The target was an anti-sigma factor antagonist from Carbonactinospora thermoautotrophica. Its site for the nanobody combined a helical face, where leucines sit among charged side chains, with a neighbouring strand near the N terminus. All structures and binding outcomes described here came from computation, and none was measured.

Target sequence: MATVRSRGRGLAVVSVHGELDLSTAPQLRLLLCETIALARRDGPPTVVVDLADVPFADISGLDAVAGVVPAVRACGGRLRVARATPQIRRLLDLVPMPALLPLYDEVEQALEVV

Starting nanobody: QVQLVETGGGLVQAGGSLRLSCAASGNIASINTMGWYRQAPGKQRELVAAIFSGGVKLYADSVQGRFTISRDNAKNAVYLQMNSLTPEDTAVYFCNALDAFAPLGGGEEDYWGQGTQVTVSS

Predicted structure:
């Protein structure tokens, strides 16, 4: 499923485990919304979704992550993705979904960008 | 209205443990996320731990591995087990409850306890 770590000052990391698909997407969307709500109380939220342990995703799963972007932007925050596997990167290249969902090689890199 | 009452604070030596408790009462049906914040003298309030509606737990990096949050839904209570305490953990600890899905930018959507003092001596 997923784990969540707070780094303070609006920064949080959501580490997703297992497959990201239609069956897991609703729970992940809920978790991201709750994470944003907590993070925004310490500053503009930056939430990094760490996908290193997600070997396979489909469009429904990636839609769950992208679908949170408007809520994050409404509170002045950012949603970023780190450590996407090769399968996920190829899927993101084929679908015009992630224009607003920046990808990073490392979690710390995604946390440090202004 | 929701009321939160914290207990379990006190004085403890470095390396020691404390367990904080927070009981919620009142109109709690909309509350989905509960957690603990702390504020040390001269510092801003910071998130320590939270437990989400699905049971997922969040921890600040500074307490990861030392603190454990848990919830008892039957008692409408949340707990913070604090182990391996250091003087840097000295603060007033506040219980917090919120509806994470309330509209952004509206009025207040959360509730706070009055706080309980935790003091860790070296």
């Amino acid at each position: 499923m997923a784990t969540v770590r707070s780094r303070g000052r609006g920064l949080a990391v959501v580490s997703v485990h297992g497959e990201l698909d239609l069956s897991t997407a609703p729970q992940l969307r809920l978790l991201l919304c709750e994470t944003i709500a907590l993070a925004r109380r310490d500053g503009p939220p930056t939430v990094v979704v760490d996908l290193a342990d997600v070997p396979f995703a489909d469009i429904s799963g990636l839609d769950a992550v992208a679908g949170v972007v408007p809520a994050v932007r409404a509170c002045g925050g950012r949603l970023r993705v780190a450590r996407a596997t090769p399968q996920i990167r190829r899927l993101l290249d084929l679908v015009p979904m992630p224009a607003l969902l920046p990808l990073y090689d490392e979690v710390e890199q995604a946390l440090e960008v202004v | 209205q929701v009321q939160l009452v914290e207990t379990g604070g006190g004085l403890v030596q470095a390396g020691g443990s404390l367990r904080l408790s927070c009981a919620a009462s009142g109109n709690i049906a909309s509350i989905n996320t509960m957690g603990w914040y702390r504020q040390a003298p001269g510092k801003q309030r910071e998130l320590v731990a939270a437990i989400f509606s699905g049971g997922v737990k969040l921890y600040a990096d500074s307490v990861q591995g030392r603190f454990t949050i848990s919830r008892d839904n039957a008692k409408n209570a949340v707990y913070l087990q604090m182990n391996s305490l250091t003087p840097e953990d000295t603060a007033v600890y506040f219980c917090n409850a919120l509806d994470a899905f309330a509209p952004l930018g509206g009025g207040e959507e959360d509730y706070w306890g009055q706080g309980t003092q935790v003091t860790v001596s070296s």

Residues are numbered sequentially along each chain, not by an antibody scheme. Each variant was built on the current lead, initially the starting nanobody, and compared with it.

The first variant was T33->H/N96->D. In the nanobody, T33 of CDR1 had hydrogen-bonded to the target's E34, and N96 of CDR3 to its R41. The pair was predicted to diminish binding. D96 formed a salt bridge with R41, but H33 only grazed the target's E34 and L38. The lost hydrogen bond may have outweighed the new charge pair, though neither mutation was tested alone.

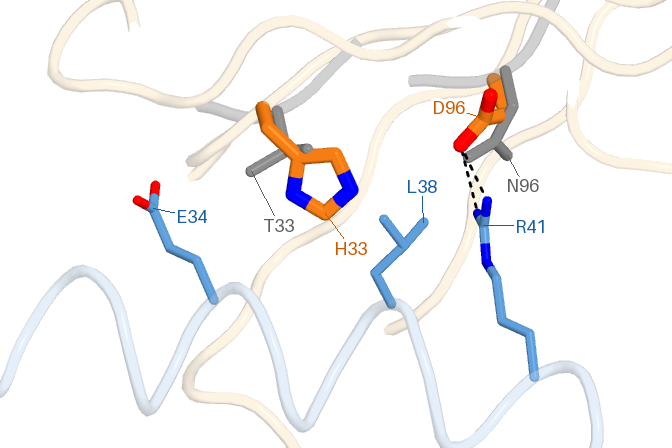
T33->H/N96->D near target E34, L38 and R41, with old side chains in gray, new ones in orange and target residues in blue. In every panel, a dashed line is a polar contact in that particular model; a bond that most other predictions lack is treated as absent in the text.

K57->N/L58->Y changed two neighbours in CDR2. K57 had brushed the target's V4, while L58 lay against its V4 and S6. This variant was expected to reduce affinity sharply, and it had no reliable binding pose. Tyrosine may have been too bulky beside the strand, but its effect could not be separated from that of N57.

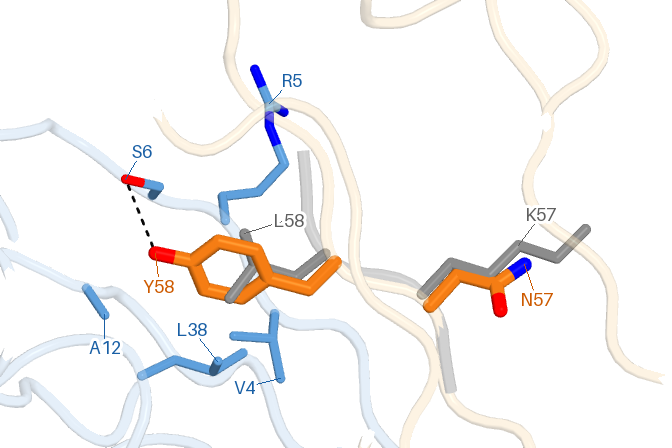
K57->N/L58->Y with target V4, R5, S6, A12 and L38.

S53->T added a methyl group to a CDR2 residue that hydrogen-bonded to the target's E34 through both backbone and side chain. Predicted binding was essentially unchanged. T53 kept both bonds and reached the target's L30, while the nanobody's E109 gained a salt bridge with target R40. Preserving the hydroxyl probably made the swap tolerable, but it was not adopted.

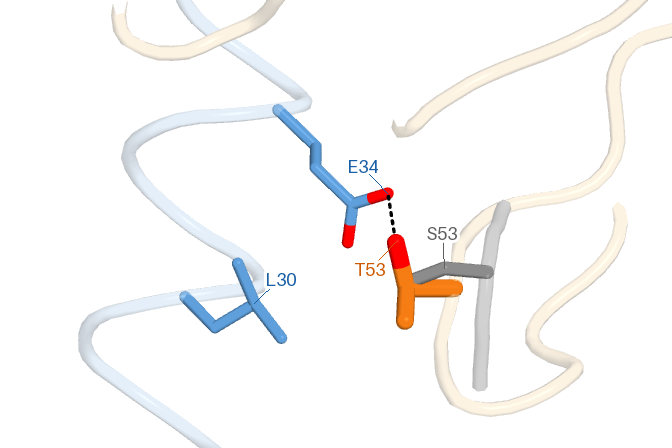
S53->T beside target L30 and E34.

L98->E put an acid in CDR3 where leucine had rested against the target's R41. The variant was predicted to bind worse. E98 made salt bridges with the target's R40 and R41 and touched its A37, but the nanobody's T33 lost its hydrogen bond to E34. That loss, or the cost of stripping water from a carboxylate, may have exceeded the gain from pairing charges.

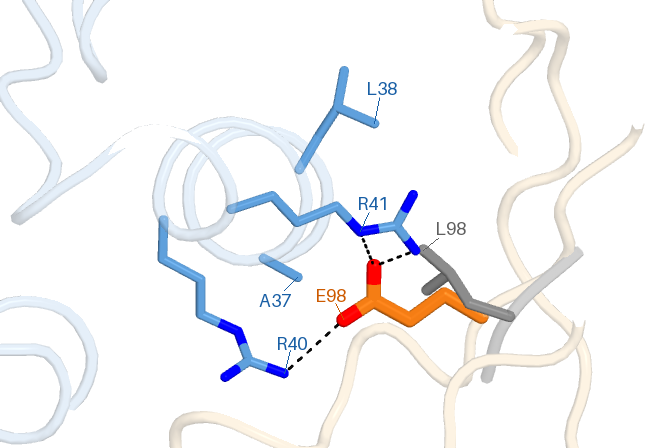
L98->E among target A37, L38, R40 and R41.

T33->M/L98->D replaced both the hydrogen-bond partner of the target's E34 and the leucine against its R41. Together they were predicted to weaken binding greatly. No dependable pose emerged, so the explanation rests on chemistry: methionine cannot stand in for a hydroxyl, and aspartate puts a charge where a nonpolar side chain had been.

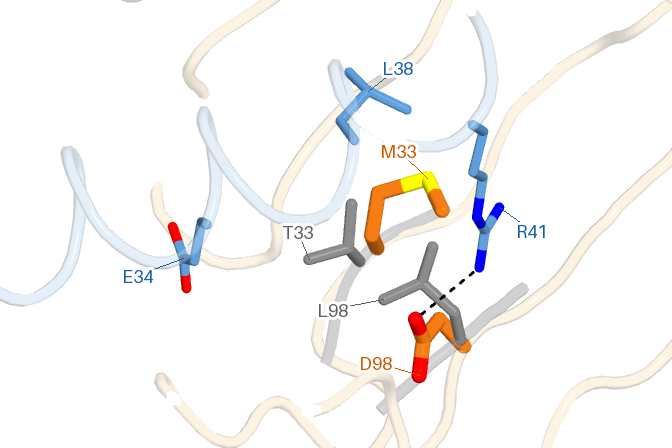
T33->M/L98->D with target E34, L38 and R41.

E109->G removed a CDR3 side chain that had no stable contact with the target in the current lead. This was predicted to boost binding, and the variant became the current lead. G109 made no lasting contact either, although the nanobody's N32 now lay against target E34. The contacts did not readily explain the gain; glycine may have let the loop settle differently.

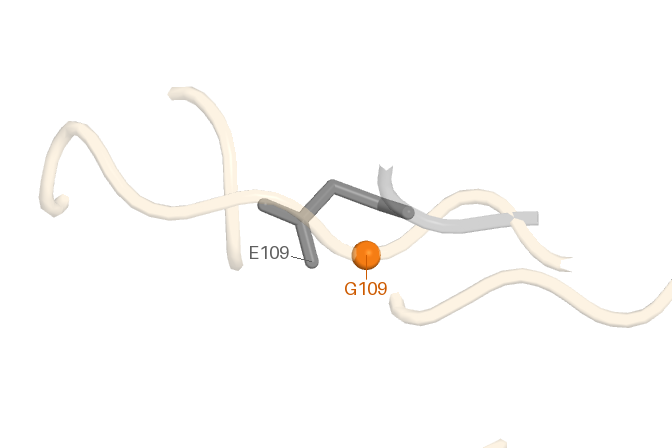
E109->G, with no target residue close enough to be drawn.

In F52->K/L98->Y, the CDR2 phenylalanine had covered the target's V4, L31, E34 and L38, and the CDR3 leucine had touched its A37 and R41. The variant was predicted to bind far worse and could not be placed reliably. Lysine would suit that largely hydrophobic patch poorly, and tyrosine might have crowded the helix, so either could have been responsible.

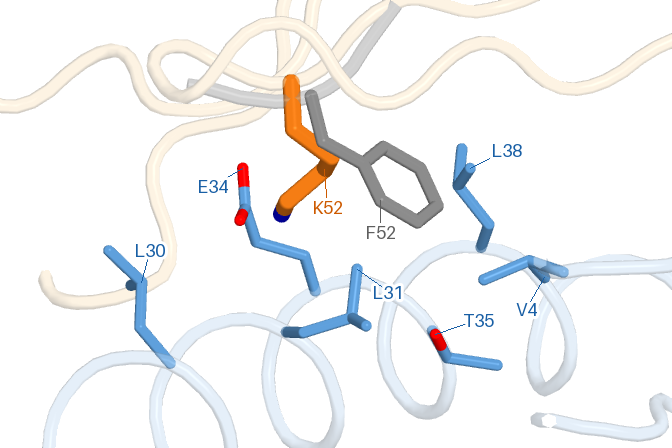
F52->K, with the variant laid onto the earlier design's pose, beside target V4, L30, L31, E34, T35 and L38.

N32->T altered the CDR1 residue lying against the target's E34. It was expected to enhance affinity and was carried forward with G109. T32 touched the same glutamate, so no new partner accounted for the improvement. Its branched side chain may have fitted more snugly or steadied the loop.

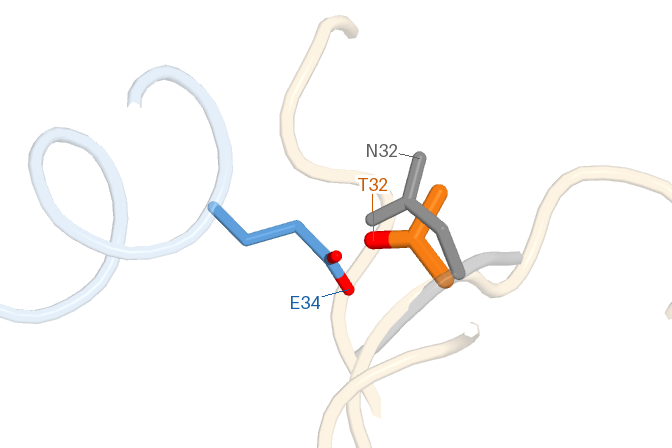
N32->T beside target E34.

V56->L lengthened a CDR2 side chain that sat on the target's V4 and L31. The mutation was predicted to diminish binding. L56 kept both partners and added the target's T3, while the nanobody's A100, L104 and W112 gained contacts with target C33, A71 and R41, respectively. The contacts offered no clear cause, and a wider footprint did not guarantee a better fit.

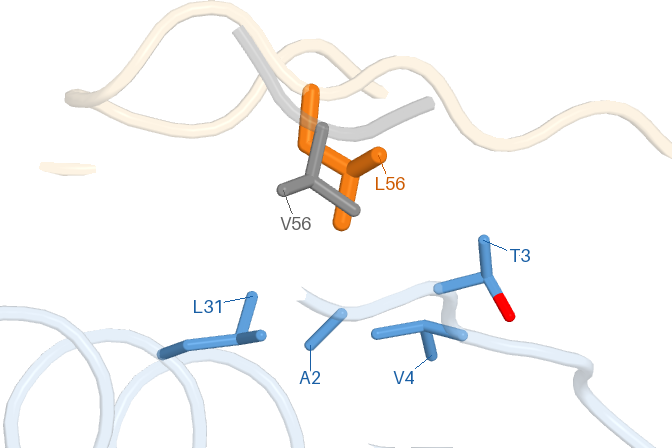
V56->L with target A2, T3, V4 and L31.

L58->V/P103->A shortened two side chains. In CDR2, L58 had run along the target's V4, R5 and S6, and in CDR3, P103 had only skimmed its R40. The combination was predicted to strengthen binding, and both mutations entered the current lead.

V58 now touched the target's V4 and L38, and A103 made a backbone hydrogen bond to R40. The nanobody's T32, A50 and L104 gained contacts with target L30, L38 and C33, respectively, while T33 lost touch with L38. A smaller residue at 58 and a freer backbone at 103 may have let the loops seat more closely, but neither could be credited alone.

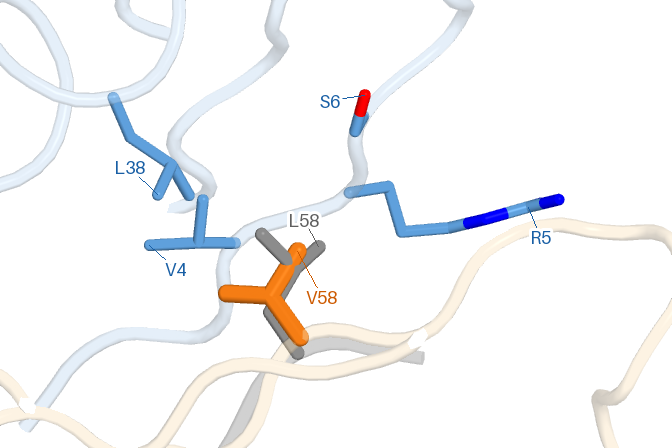
L58->V with target V4, R5, S6 and L38.

N96->F exchanged the CDR3 amide that hydrogen-bonded to the target's R41 for an aromatic ring. Expected affinity stayed about level, and N96 was retained. F96 lay against the target's L38 and R41. The nanobody's Y37 switched its hydrogen bond from R41 to target D42, and its T32 and L104 lost contact with target L30 and R40. Gains and losses apparently cancelled.

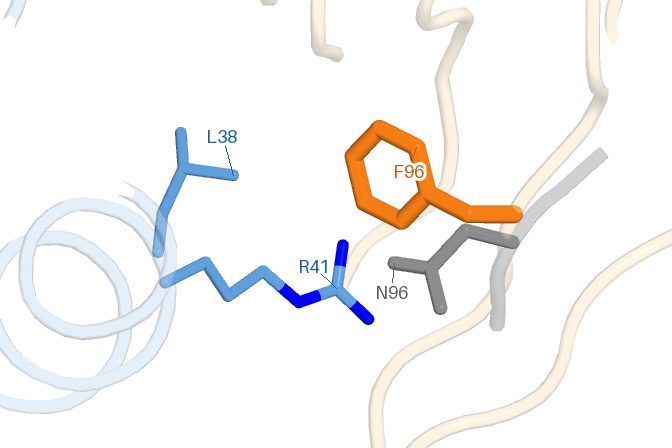
N96->F beside target L38 and R41.

A50->G removed the CDR2 methyl group that touched the target's L38. This was predicted to weaken binding severely. G50 had no stable target contact, and the nanobody's T32 slipped away from target L30. Glycine probably left a gap beside the leucine, and it may also have loosened the strand supporting CDR2.

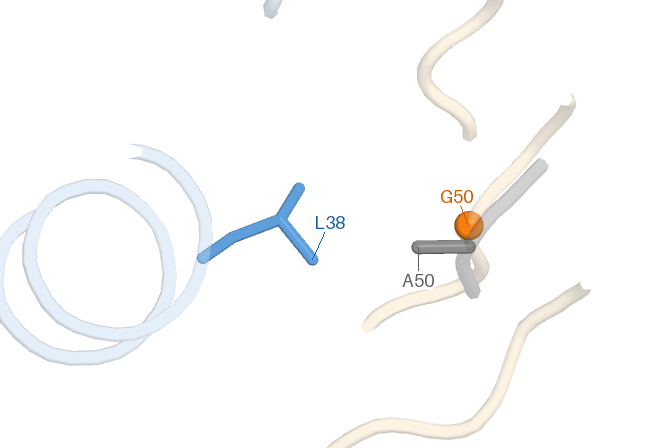
A50->G next to target L38.

F52->Y added a hydroxyl to the CDR2 ring spanning the target's V4, L31, E34, T35 and L38. The variant was predicted to bind about as well as the current lead, which was kept. Y52 preserved all those contacts and hydrogen-bonded to T35, while target L38 gained the nanobody's L98 as a partner and lost A50. The shared ring seemed to matter more than the hydroxyl.

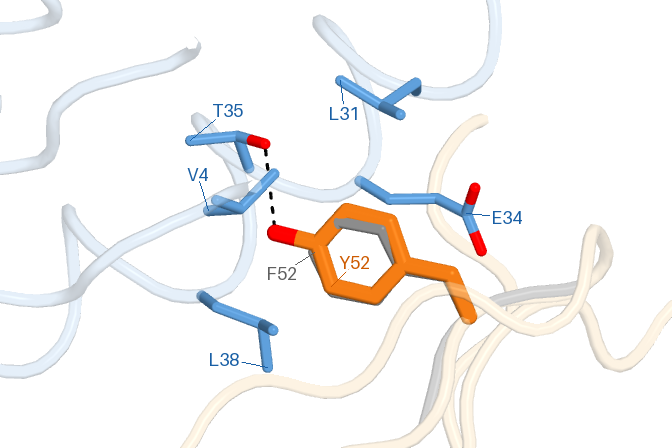
F52->Y among target V4, L31, E34, T35 and L38.

G54->L/K57->T changed a CDR2 glycine with no lasting target contact and the lysine that brushed the target's V4. The pair left predicted binding much the same and was not taken forward. L54 reached the target's Q27 and L30, the nanobody's T32 lost L30, and T57 still only grazed V4. One contact with L30 may simply have replaced another.

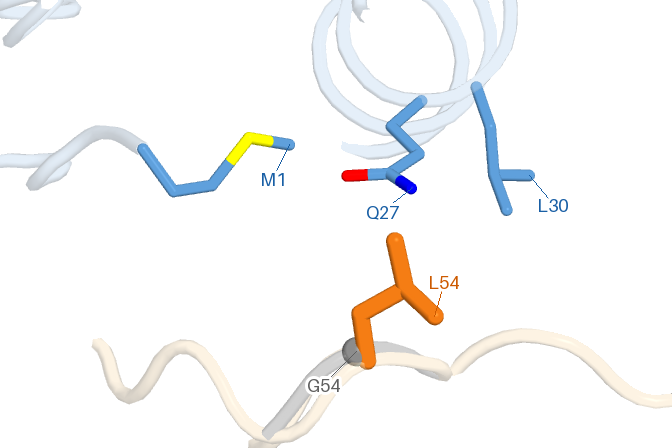
G54->L near target M1, Q27 and L30.

V58->I enlarged the CDR2 valine that touched the target's V4 and L38. No appreciable change in affinity was expected, and valine stayed. I58 kept V4, but both it and the nanobody's A50 lost contact with L38. The position appeared to accept either beta-branched side chain, with the methyl of A50 still present nearby.

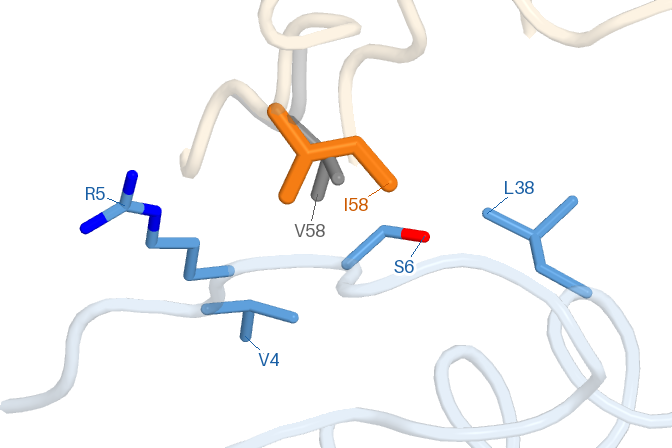
V58->I with target V4, R5, S6 and L38.

L98->I reshaped the CDR3 leucine, which in the current lead rested on the target's A37. Predicted binding held roughly steady, so the lead was unchanged. I98 leaned on the target's R41 instead. Keeping a similar size and nonpolar character probably explained why it was tolerated where glutamate had not been.

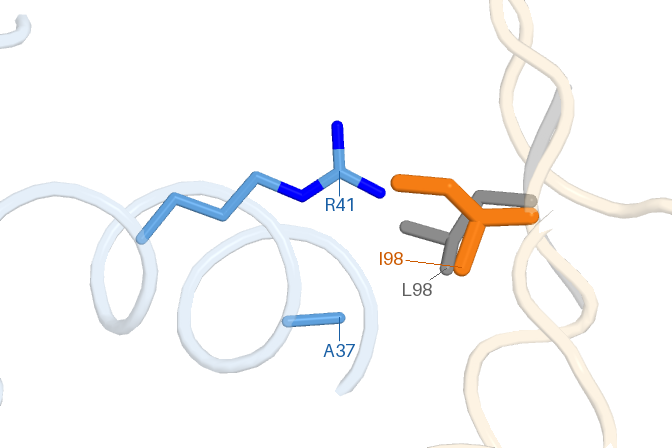
L98->I beside target A37 and R41.

The best design overall carried N32->T/L58->V/P103->A/E109->G. It was predicted to bind far better than the starting nanobody, and its interface was modelled with confidence.

Final nanobody: QVQLVETGGGLVQAGGSLRLSCAASGNIASITTMGWYRQAPGKQRELVAAIFSGGVKVYADSVQGRFTISRDNAKNAVYLQMNSLTPEDTAVYFCNALDAFAALGGGEGDYWGQGTQVTVSS

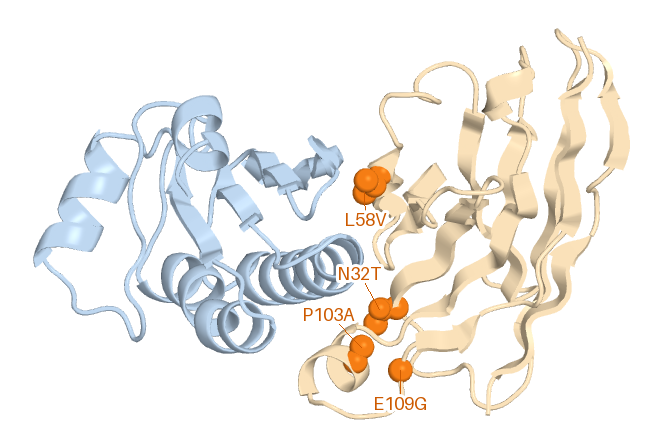
The whole final complex, with the target in pale blue, the nanobody in pale orange and side chains that differ from the start as orange spheres.

For this target, the predictions favor a closely fitted nonpolar CDR2 over its V4, L31 and L38. That means an aromatic ring at nanobody position 52, alanine at 50, valine at 56 and valine or isoleucine at 58. Around the target's E34, they favor small hydroxyl-bearing residues: threonine at 32 and 33, and serine or threonine at 53.

Along the target's helix, the predictions favor leucine or isoleucine at nanobody position 98, with alanine at 103 (tested only alongside V58) and glycine at 109. The nanobody's A100, F101 and L104 covered the area around target C33, and its Y37, N96, D110 and W112 surrounded target R41. Of these, only N96 was varied, and it tolerated phenylalanine.

The predictions argue against glycine at nanobody position 50, leucine at 56 and glutamate at 98. Less certainly, because they came in pairs, they also argue against replacing T33, or placing lysine at 52, tyrosine at 58 or 98, or aspartate at 96 or 98. Extra salt bridges to the target's arginines brought no predicted gain, whereas the favored mutations all left side chains smaller or similar in size.